# A minibinder for LSm3, substitution by substitution

The starting design is a 69-residue minibinder that lays its first β-strand alongside a strand of its target, the U6 snRNA-associated Sm-like protein LSm3.

Target sequence: MTDVDTSGGSEPLDLIGLSLNENVFVKLRGGRELYGLLHAYDIHCSMVLGNVEETVFEYVEGSPKLEARKKKSEMLFVRGDSVILVTSNPPKRP

Starting binder: SPAADGVVVFNVRKVKDNPAEDERTYEEMRRRIVAEGRPGIRFVFVVEGRAYLVPLADPFRFLDELYAQ

Here is the predicted structure of the unmutated complex.
Amino acid sequence: MTDVDTSGGSEPLDLIGLSLNENVFVKLRGGRELYGLLHAYDIHCSMVLGNVEETVFEYVEGSPKLEARKKKSEMLFVRGDSVILVTSNPPKRP
Amino acid sequence: SPAADGVVVFNVRKVKDNPAEDERTYEEMRRRIVAEGRPGIRFVFVVEGRAYLVPLADPFRFLDELYAQ
Repeated sequence: MTDVDTSGGSEPLDLIGLSLNENVFVKLRGGRELYGLLHAYDIHCSMVLGNVEETVFEYVEGSPKLEARKKKSEMLFVRGDSVILVTSNPPKRP
Repeated sequence: SPAADGVVVFNVRKVKDNPAEDERTYEEMRRRIVAEGRPGIRFVFVVEGRAYLVPLADPFRFLDELYAQ
């Protein structure tokens, strides 16, 4: 029709579907980062992640600067409006 | 499905009543494409519930057209 194949539809997002039940990296607004198994997603970038490791930057008492803290969750729902990016193969080692 | 080494999905969300944040987001996406672009990496923009595969040859023209609206 006017919008054939994958242009402007949901098909390009299906590339992340190759990572269903595999780990993905998610960067959220506010500097938070997630690494976990991709159980589900939608066209708005909302996701259900499993075995999640979350990195949160916080001020900790006794520290003059932000420190990275790791948190774990067995299951996490991520609202798409908080997502900056999702990637299947992040080179995130500092 | 095509063989790809990875995919980066940007959630391109215009912030109501904050065009300065939209410009910052635009510049960040340009910066990430330059920094993370390599053969085998595919970029996808999600805009208001629609996903667009970004052409490797000219990703910035596509992005500029999206933000020209």

Binder V7, V9 and N11 pair backbone to backbone with target S88, V86 and I84. On one side of this shared sheet, the binder's second and third strands cover the target helix around P12 and L13. On the other, its first helix reaches target K27, R29 and L85.

All structures and outcomes here are computed, and none has been tested experimentally. Each round modifies the best design so far, the parent sequence, and is judged against it.

## Round 1: V46I

Binder V46, on the second strand, rests against target C45. The bottom line on V46I is improved predicted binding, and it enters the parent sequence. Isoleucine keeps C45 and also reaches target I43, while binder T25 and M29 settle against target I84. The extra carbon may fill out a hydrophobic patch.

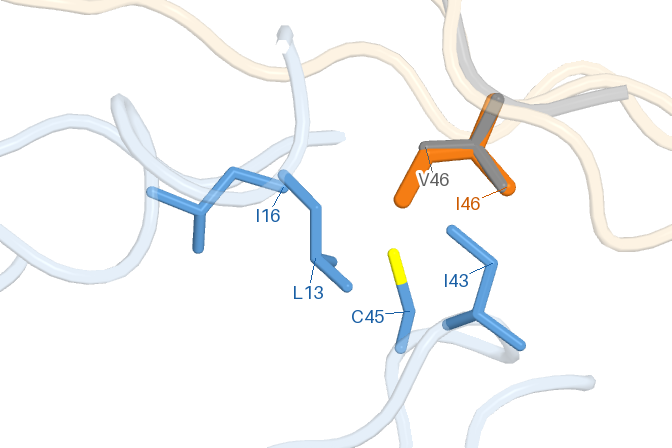
V46I beside target L13, I16, I43 and C45, with the old side chain gray, the new one orange and target residues blue. Only one of the repeated predictions is pictured each time, with dashes for its possible hydrogen bonds; the text follows the consensus of the predictions, so the two can differ.

## Round 2: V15I

Binder V15 sits in a loop and only grazes target R29. The V15I variant is predicted to bind much worse. Isoleucine finds no lasting partner, and binder R13 loses its backbone hydrogen bond to target R29, while T25 and M29 leave target I84. The loop may be disturbed, though the local contacts hardly explain so large a drop.

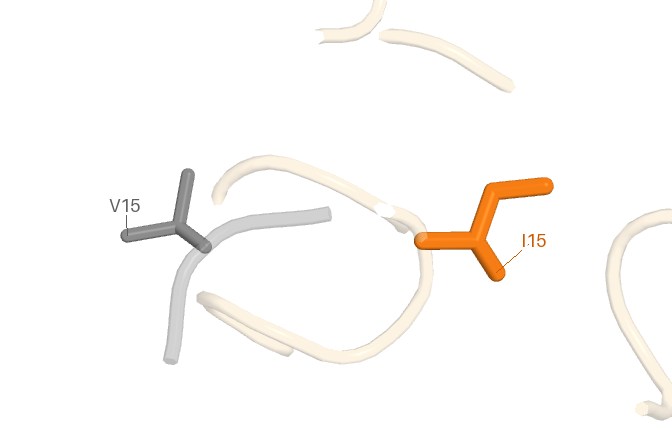
V15I, with the old binder overlaid on the new pose and no target residue near enough to draw.

## Round 3: F10L

Binder F10, in the pairing strand, lies against target L85. The predicted effect of F10L on binding is a large reduction. Leucine still touches L85, but the binder shifts, N11 leaves target C45 and V83, and V7 loses its hydrogen bond to target T87. The ring's bulk probably helps seat the whole strand.

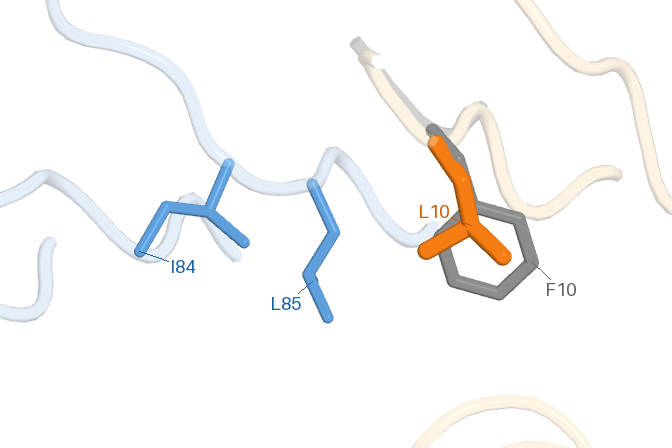
F10L next to target I84 and L85.

## Round 4: R32D

Binder R32, on the first helix, contacts target L85 and P91, and began close to the like charge of target K27. R32D leaves predicted binding essentially unaffected, and the parent stands. Aspartate forms a salt bridge with K27 and keeps L85, but the binder moves and the P91 contact goes, along with hydrogen bonds from V7 and R13. Gains and losses appear to cancel.

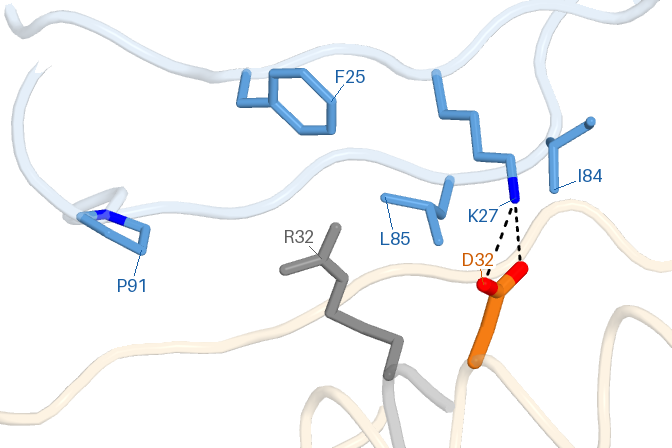
R32D among target F25, K27, I84, L85 and P91.

## Round 5: I41F

Binder I41, a loop residue, just brushes target N89. The I41F variant binds far worse in the model. The ring does lie against N89, but binder M29 loses target I84, I46 loses target I43, and R13 loses its bond to target R29. A rigid aromatic group may fit here only at the expense of the wider interface.

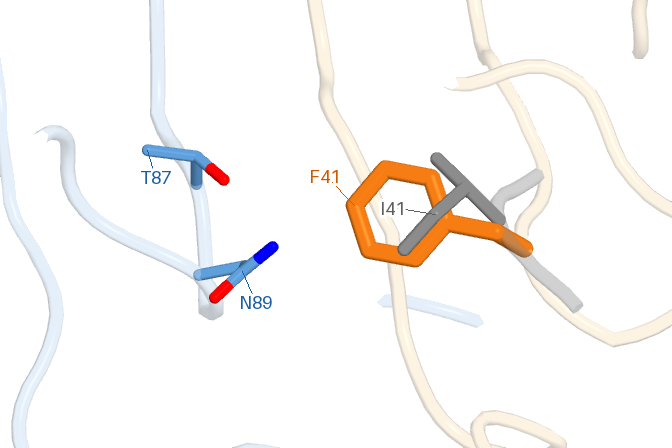
I41F near target T87 and N89.

## Round 6: A51T

Binder A51, on the third strand, touches target P12. The computed effect of A51T on binding is neutral, so alanine stays. Threonine adds target L13, while binder I46 comes away from target I43 and C45. The larger side chain seems to trade one set of contacts for another.

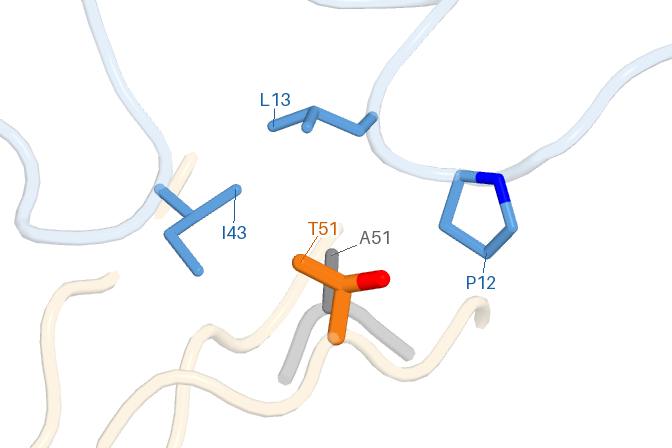
A51T with target P12, L13 and I43.

## Round 7: E21Y+A51V

Binder E21 forms a salt bridge with target R29, and A51 touches target P12. The bottom line on this pair is much poorer predicted binding. The model cannot place the binder with confidence, so the new contacts are unknown. Losing the salt bridge is a plausible cause, especially as valine resembles the tolerated threonine in shape, but neither substitution is tested alone.

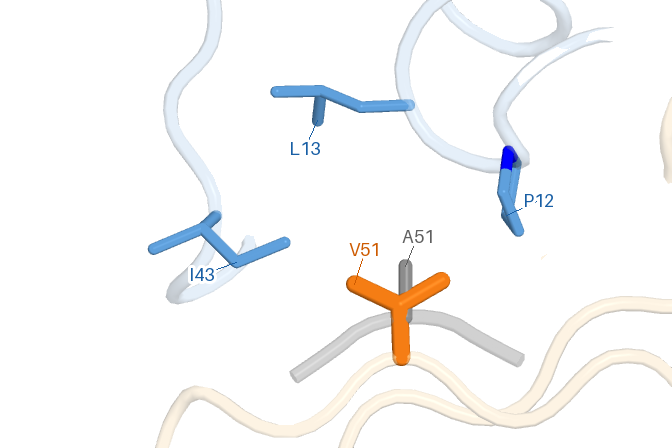
A51V near target P12, L13 and I43, with the variant overlaid on the earlier design's pose.

## Round 8: R42Y

Binder R42, on the second strand, leans on target L15. The R42Y variant is expected to bind far worse, and again no reliable placement emerges. Arginine's flexible stem can cover a leucine while its charge stays in water, which a stiff ring may be unable to imitate.

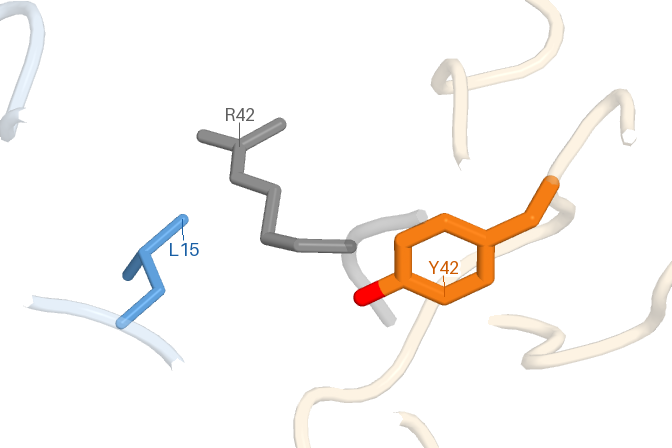
R42Y by target L15, with the variant overlaid on the earlier design's pose.

## Round 9: E28M

Binder E28, on the first helix, lies against target K27. The effect of E28M on predicted binding is negligible, and it is not kept. Methionine retains K27 and adds target I84, which binder T25 gives up. The acidic group appears dispensable here.

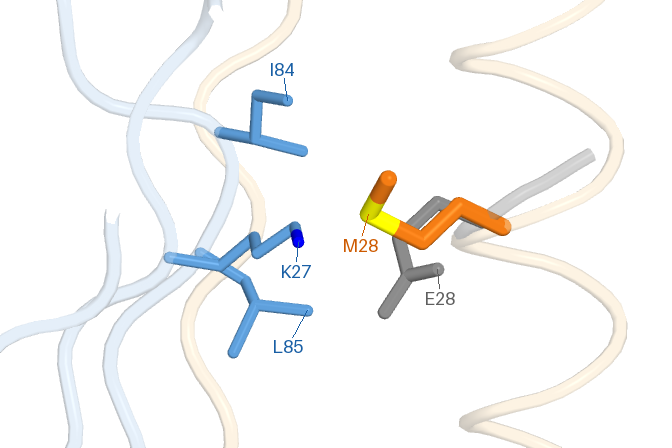
E28M beside target K27, I84 and L85.

## Round 10: I41M

Binder I41 still makes only glancing contact with target N89. With I41M, predicted binding improves, and methionine joins the parent sequence. It has no consistent target partner itself, but binder V7, V9 and E28 gain target I16, L13 and I84 respectively, while I46 loses target C45. The benefit looks indirect: a flexible, unbranched chain may let the binder settle where phenylalanine does not.

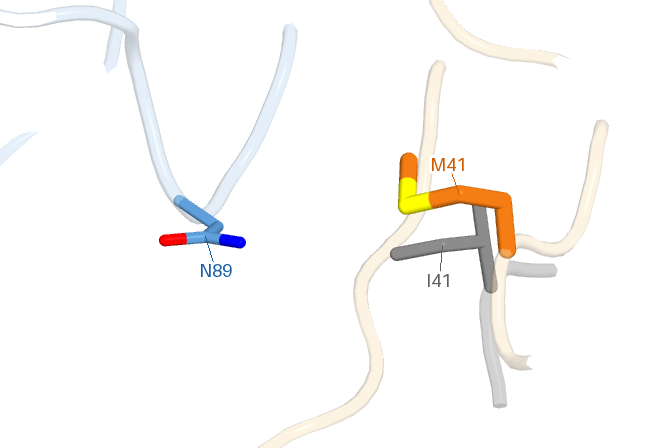
I41M near target N89.

## Round 11: R13D

Binder R13 lies against target D81, hydrogen-bonds to the backbone of target H44, and uses its own backbone to bond with target R29. The R13D variant is predicted to bind much worse. Aspartate holds none of these contacts and the binder shifts, with its K14 taking over R29 and D81. A short acidic side chain probably cannot reach H44 and is repelled by D81.

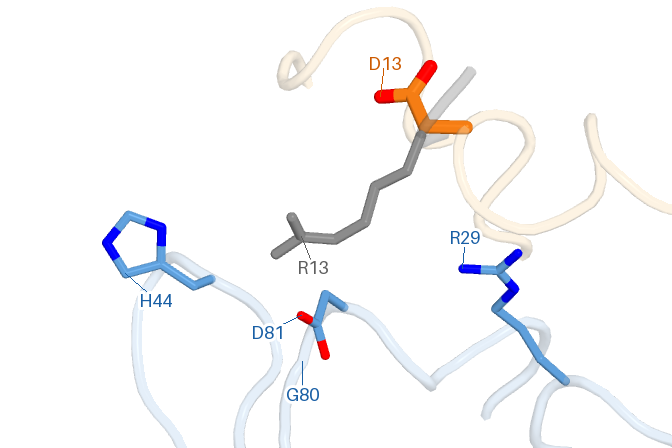
R13D among target R29, H44, G80 and D81.

## Round 12: V15I

Binder V15, at the fringe of target R29, is changed again, now in the parent carrying M41. The computed effect on binding is neutral, and valine stays. Isoleucine now rests against R29 with no losses elsewhere. The earlier penalty may therefore depend on the surrounding sequence, or reflect variability in the prediction.

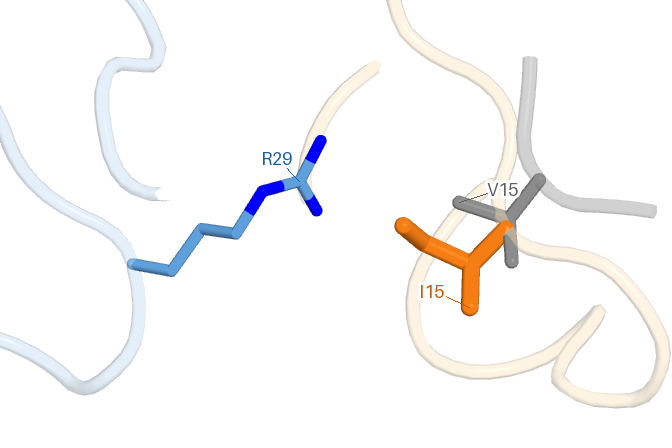
V15I beside target R29.

## Round 13: D58N

Binder D58 is a loop residue with no persistent target contact. D58N leaves predicted binding about where it was and is not adopted. Asparagine stays clear of the target too, so the charge here probably matters little.

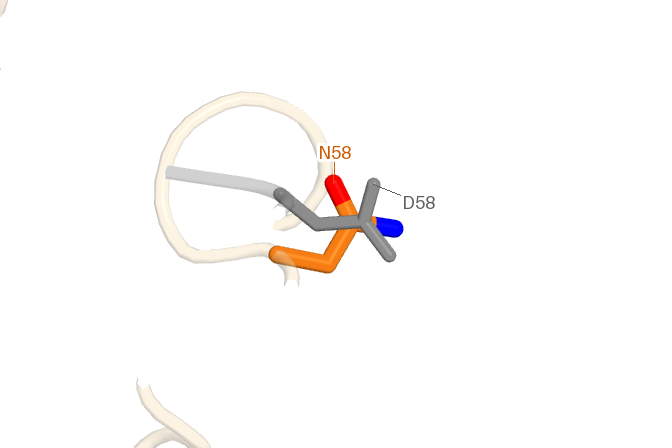
D58N, with no target residue close enough to draw.

## Round 14: N11F+E21D

Binder N11 touches target C45 and hydrogen-bonds through its side chain to the backbone of target G80 and V83, while E21 pairs with target R29. The double variant is modelled as binding far worse. F11 keeps the strand pairing with target I84 and contacts target I16, C45 and V83, and D21 keeps the salt bridge, but the binder shifts. I suspect the ring, which cannot replace the amide's hydrogen bonds, although the shorter acid could contribute.

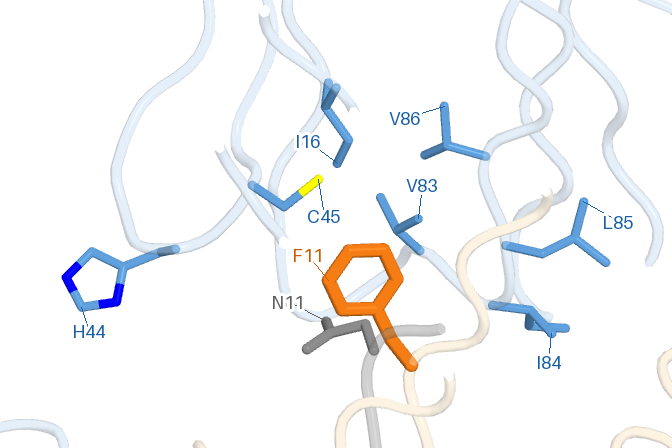
N11F among target I16, H44, C45 and V83 through V86.

## Round 15: D22N+R32Y

Binder D22 has no regular target partner, and R32 lies against target L85. The predicted effect of the pair on binding is an improvement, and both enter the parent sequence. N22 remains out of contact. Y32 covers target L85 and T87 and hydrogen-bonds to T87 and the backbone of target N89, while binder V8 and V9 gain target L85 and V86. A ring tipped with a hydroxyl suits this partly polar surface and is the likelier contributor, but no variant separates it from D22N.

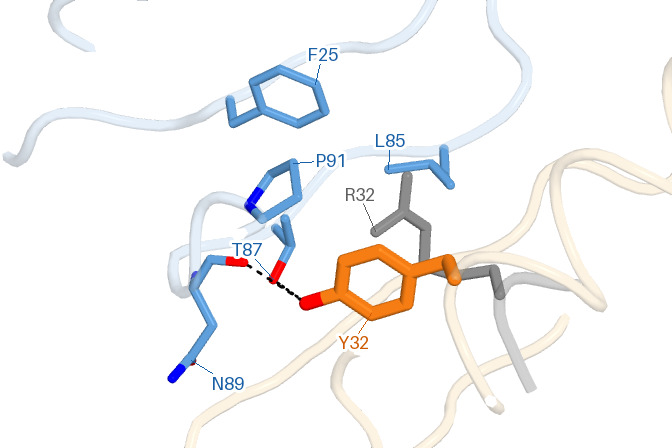
R32Y with target F25, L85, T87, N89 and P91.

## Round 16: P2A+V15I

Binder P2 has no stable contact with the target, and V15 skims target R29. The bottom line is no real change in predicted binding, so neither substitution is kept. A2 stays free and I15 only skims R29, consistent with both being peripheral in this parent.

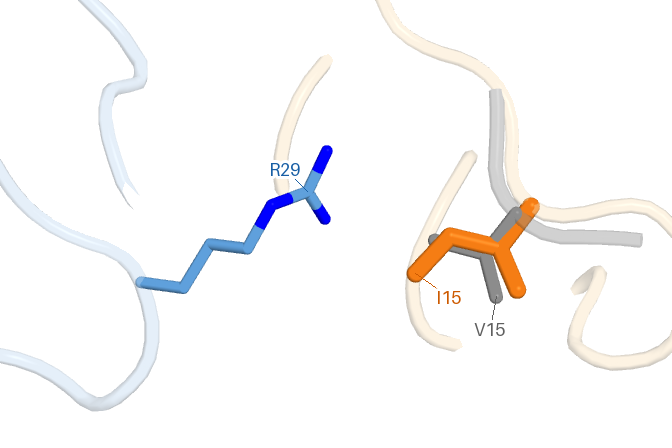
V15I near target R29.

## Round 17: I46V+D58N

Binder I46 touches target I43, while D58 lies away from the interface. The I46V+D58N variant is predicted to bind about as well, and the parent stands. V46 returns to target C45, N58 touches nothing on the target, and binder V7 and V9 regain target I16 and L13. Since D58N alone was neutral earlier, isoleucine's initial advantage seems to have faded in this background.

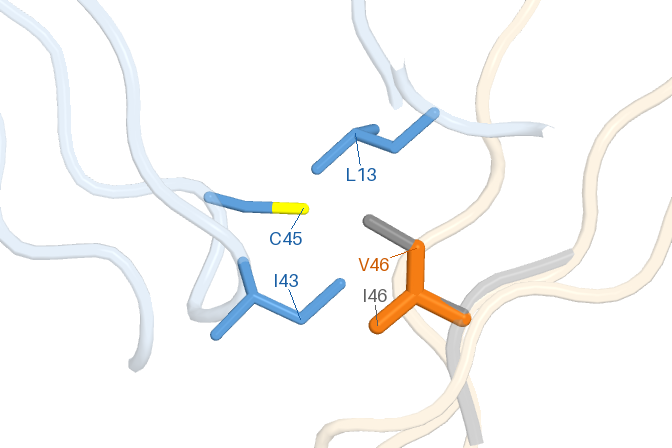
I46V beside target L13, I43 and C45.

## Round 18: A4K+E28A

Binder A4 has no lasting target contact, and E28 lies against target K27 and I84. The computed effect of A4K+E28A on binding is neutral, and the pair is not carried forward. K4 finds no partner, A28 keeps both neighbors, and binder Y32 picks up target P91. As with methionine, this suggests that position 28 needs no particular charge or length.

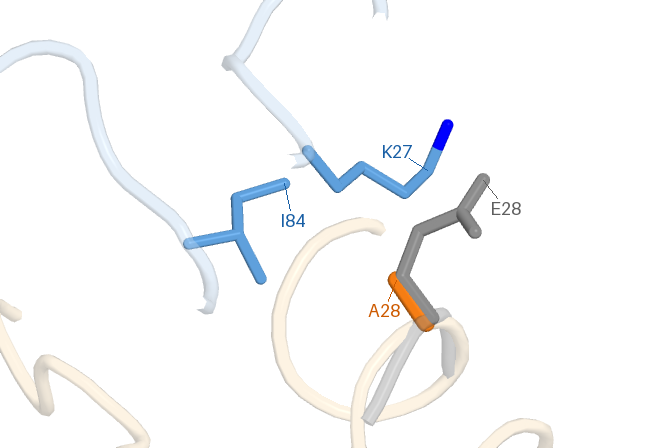
E28A next to target K27 and I84.

## The resulting design

The best design overall comes from round 15 and carries D22N+R32Y+I41M+V46I. It is predicted to bind far better than the starting design, with a confidently modelled interface.

Final binder: SPAADGVVVFNVRKVKDNPAENERTYEEMRRYIVAEGRPGMRFVFIVEGRAYLVPLADPFRFLDELYAQ

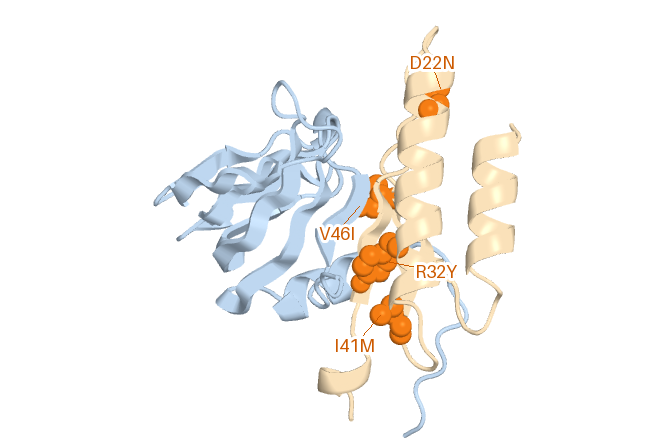
The whole final complex, with the target pale blue, the binder pale orange and side chains that differ from the start as orange spheres.

## What LSm3 wants from a binder

The predictions favor a binder that pairs with the target strand leading from I84 to S88, here through V7, V9 and N11. They prefer phenylalanine to leucine at binder position 10, over target L85, and appear to favor a small amide at 11 that can bond to the target backbone at G80 and V83.

Beside that strand, the model favors arginine at binder position 13, near target D81, and probably an acid at 21, facing target R29. Tyrosine at 32, introduced with N22, offers both nonpolar cover and hydrogen bonds along target L85, T87 and N89. On the opposite face, binder R42, V44, A51 and L53 cover the target helix at P12, L13 and L15, while isoleucine or valine at 46 serves target I43 or C45. Flexible methionine is favored at binder position 41, whereas 28 and 58 look permissive.

The predictions argue against an acid at binder position 13 and against rings at 41 and 42, and, less certainly, at 11 and 21. A new local contact is not enough, since several variants gain one and still lose predicted binding as the rest of the interface rearranges.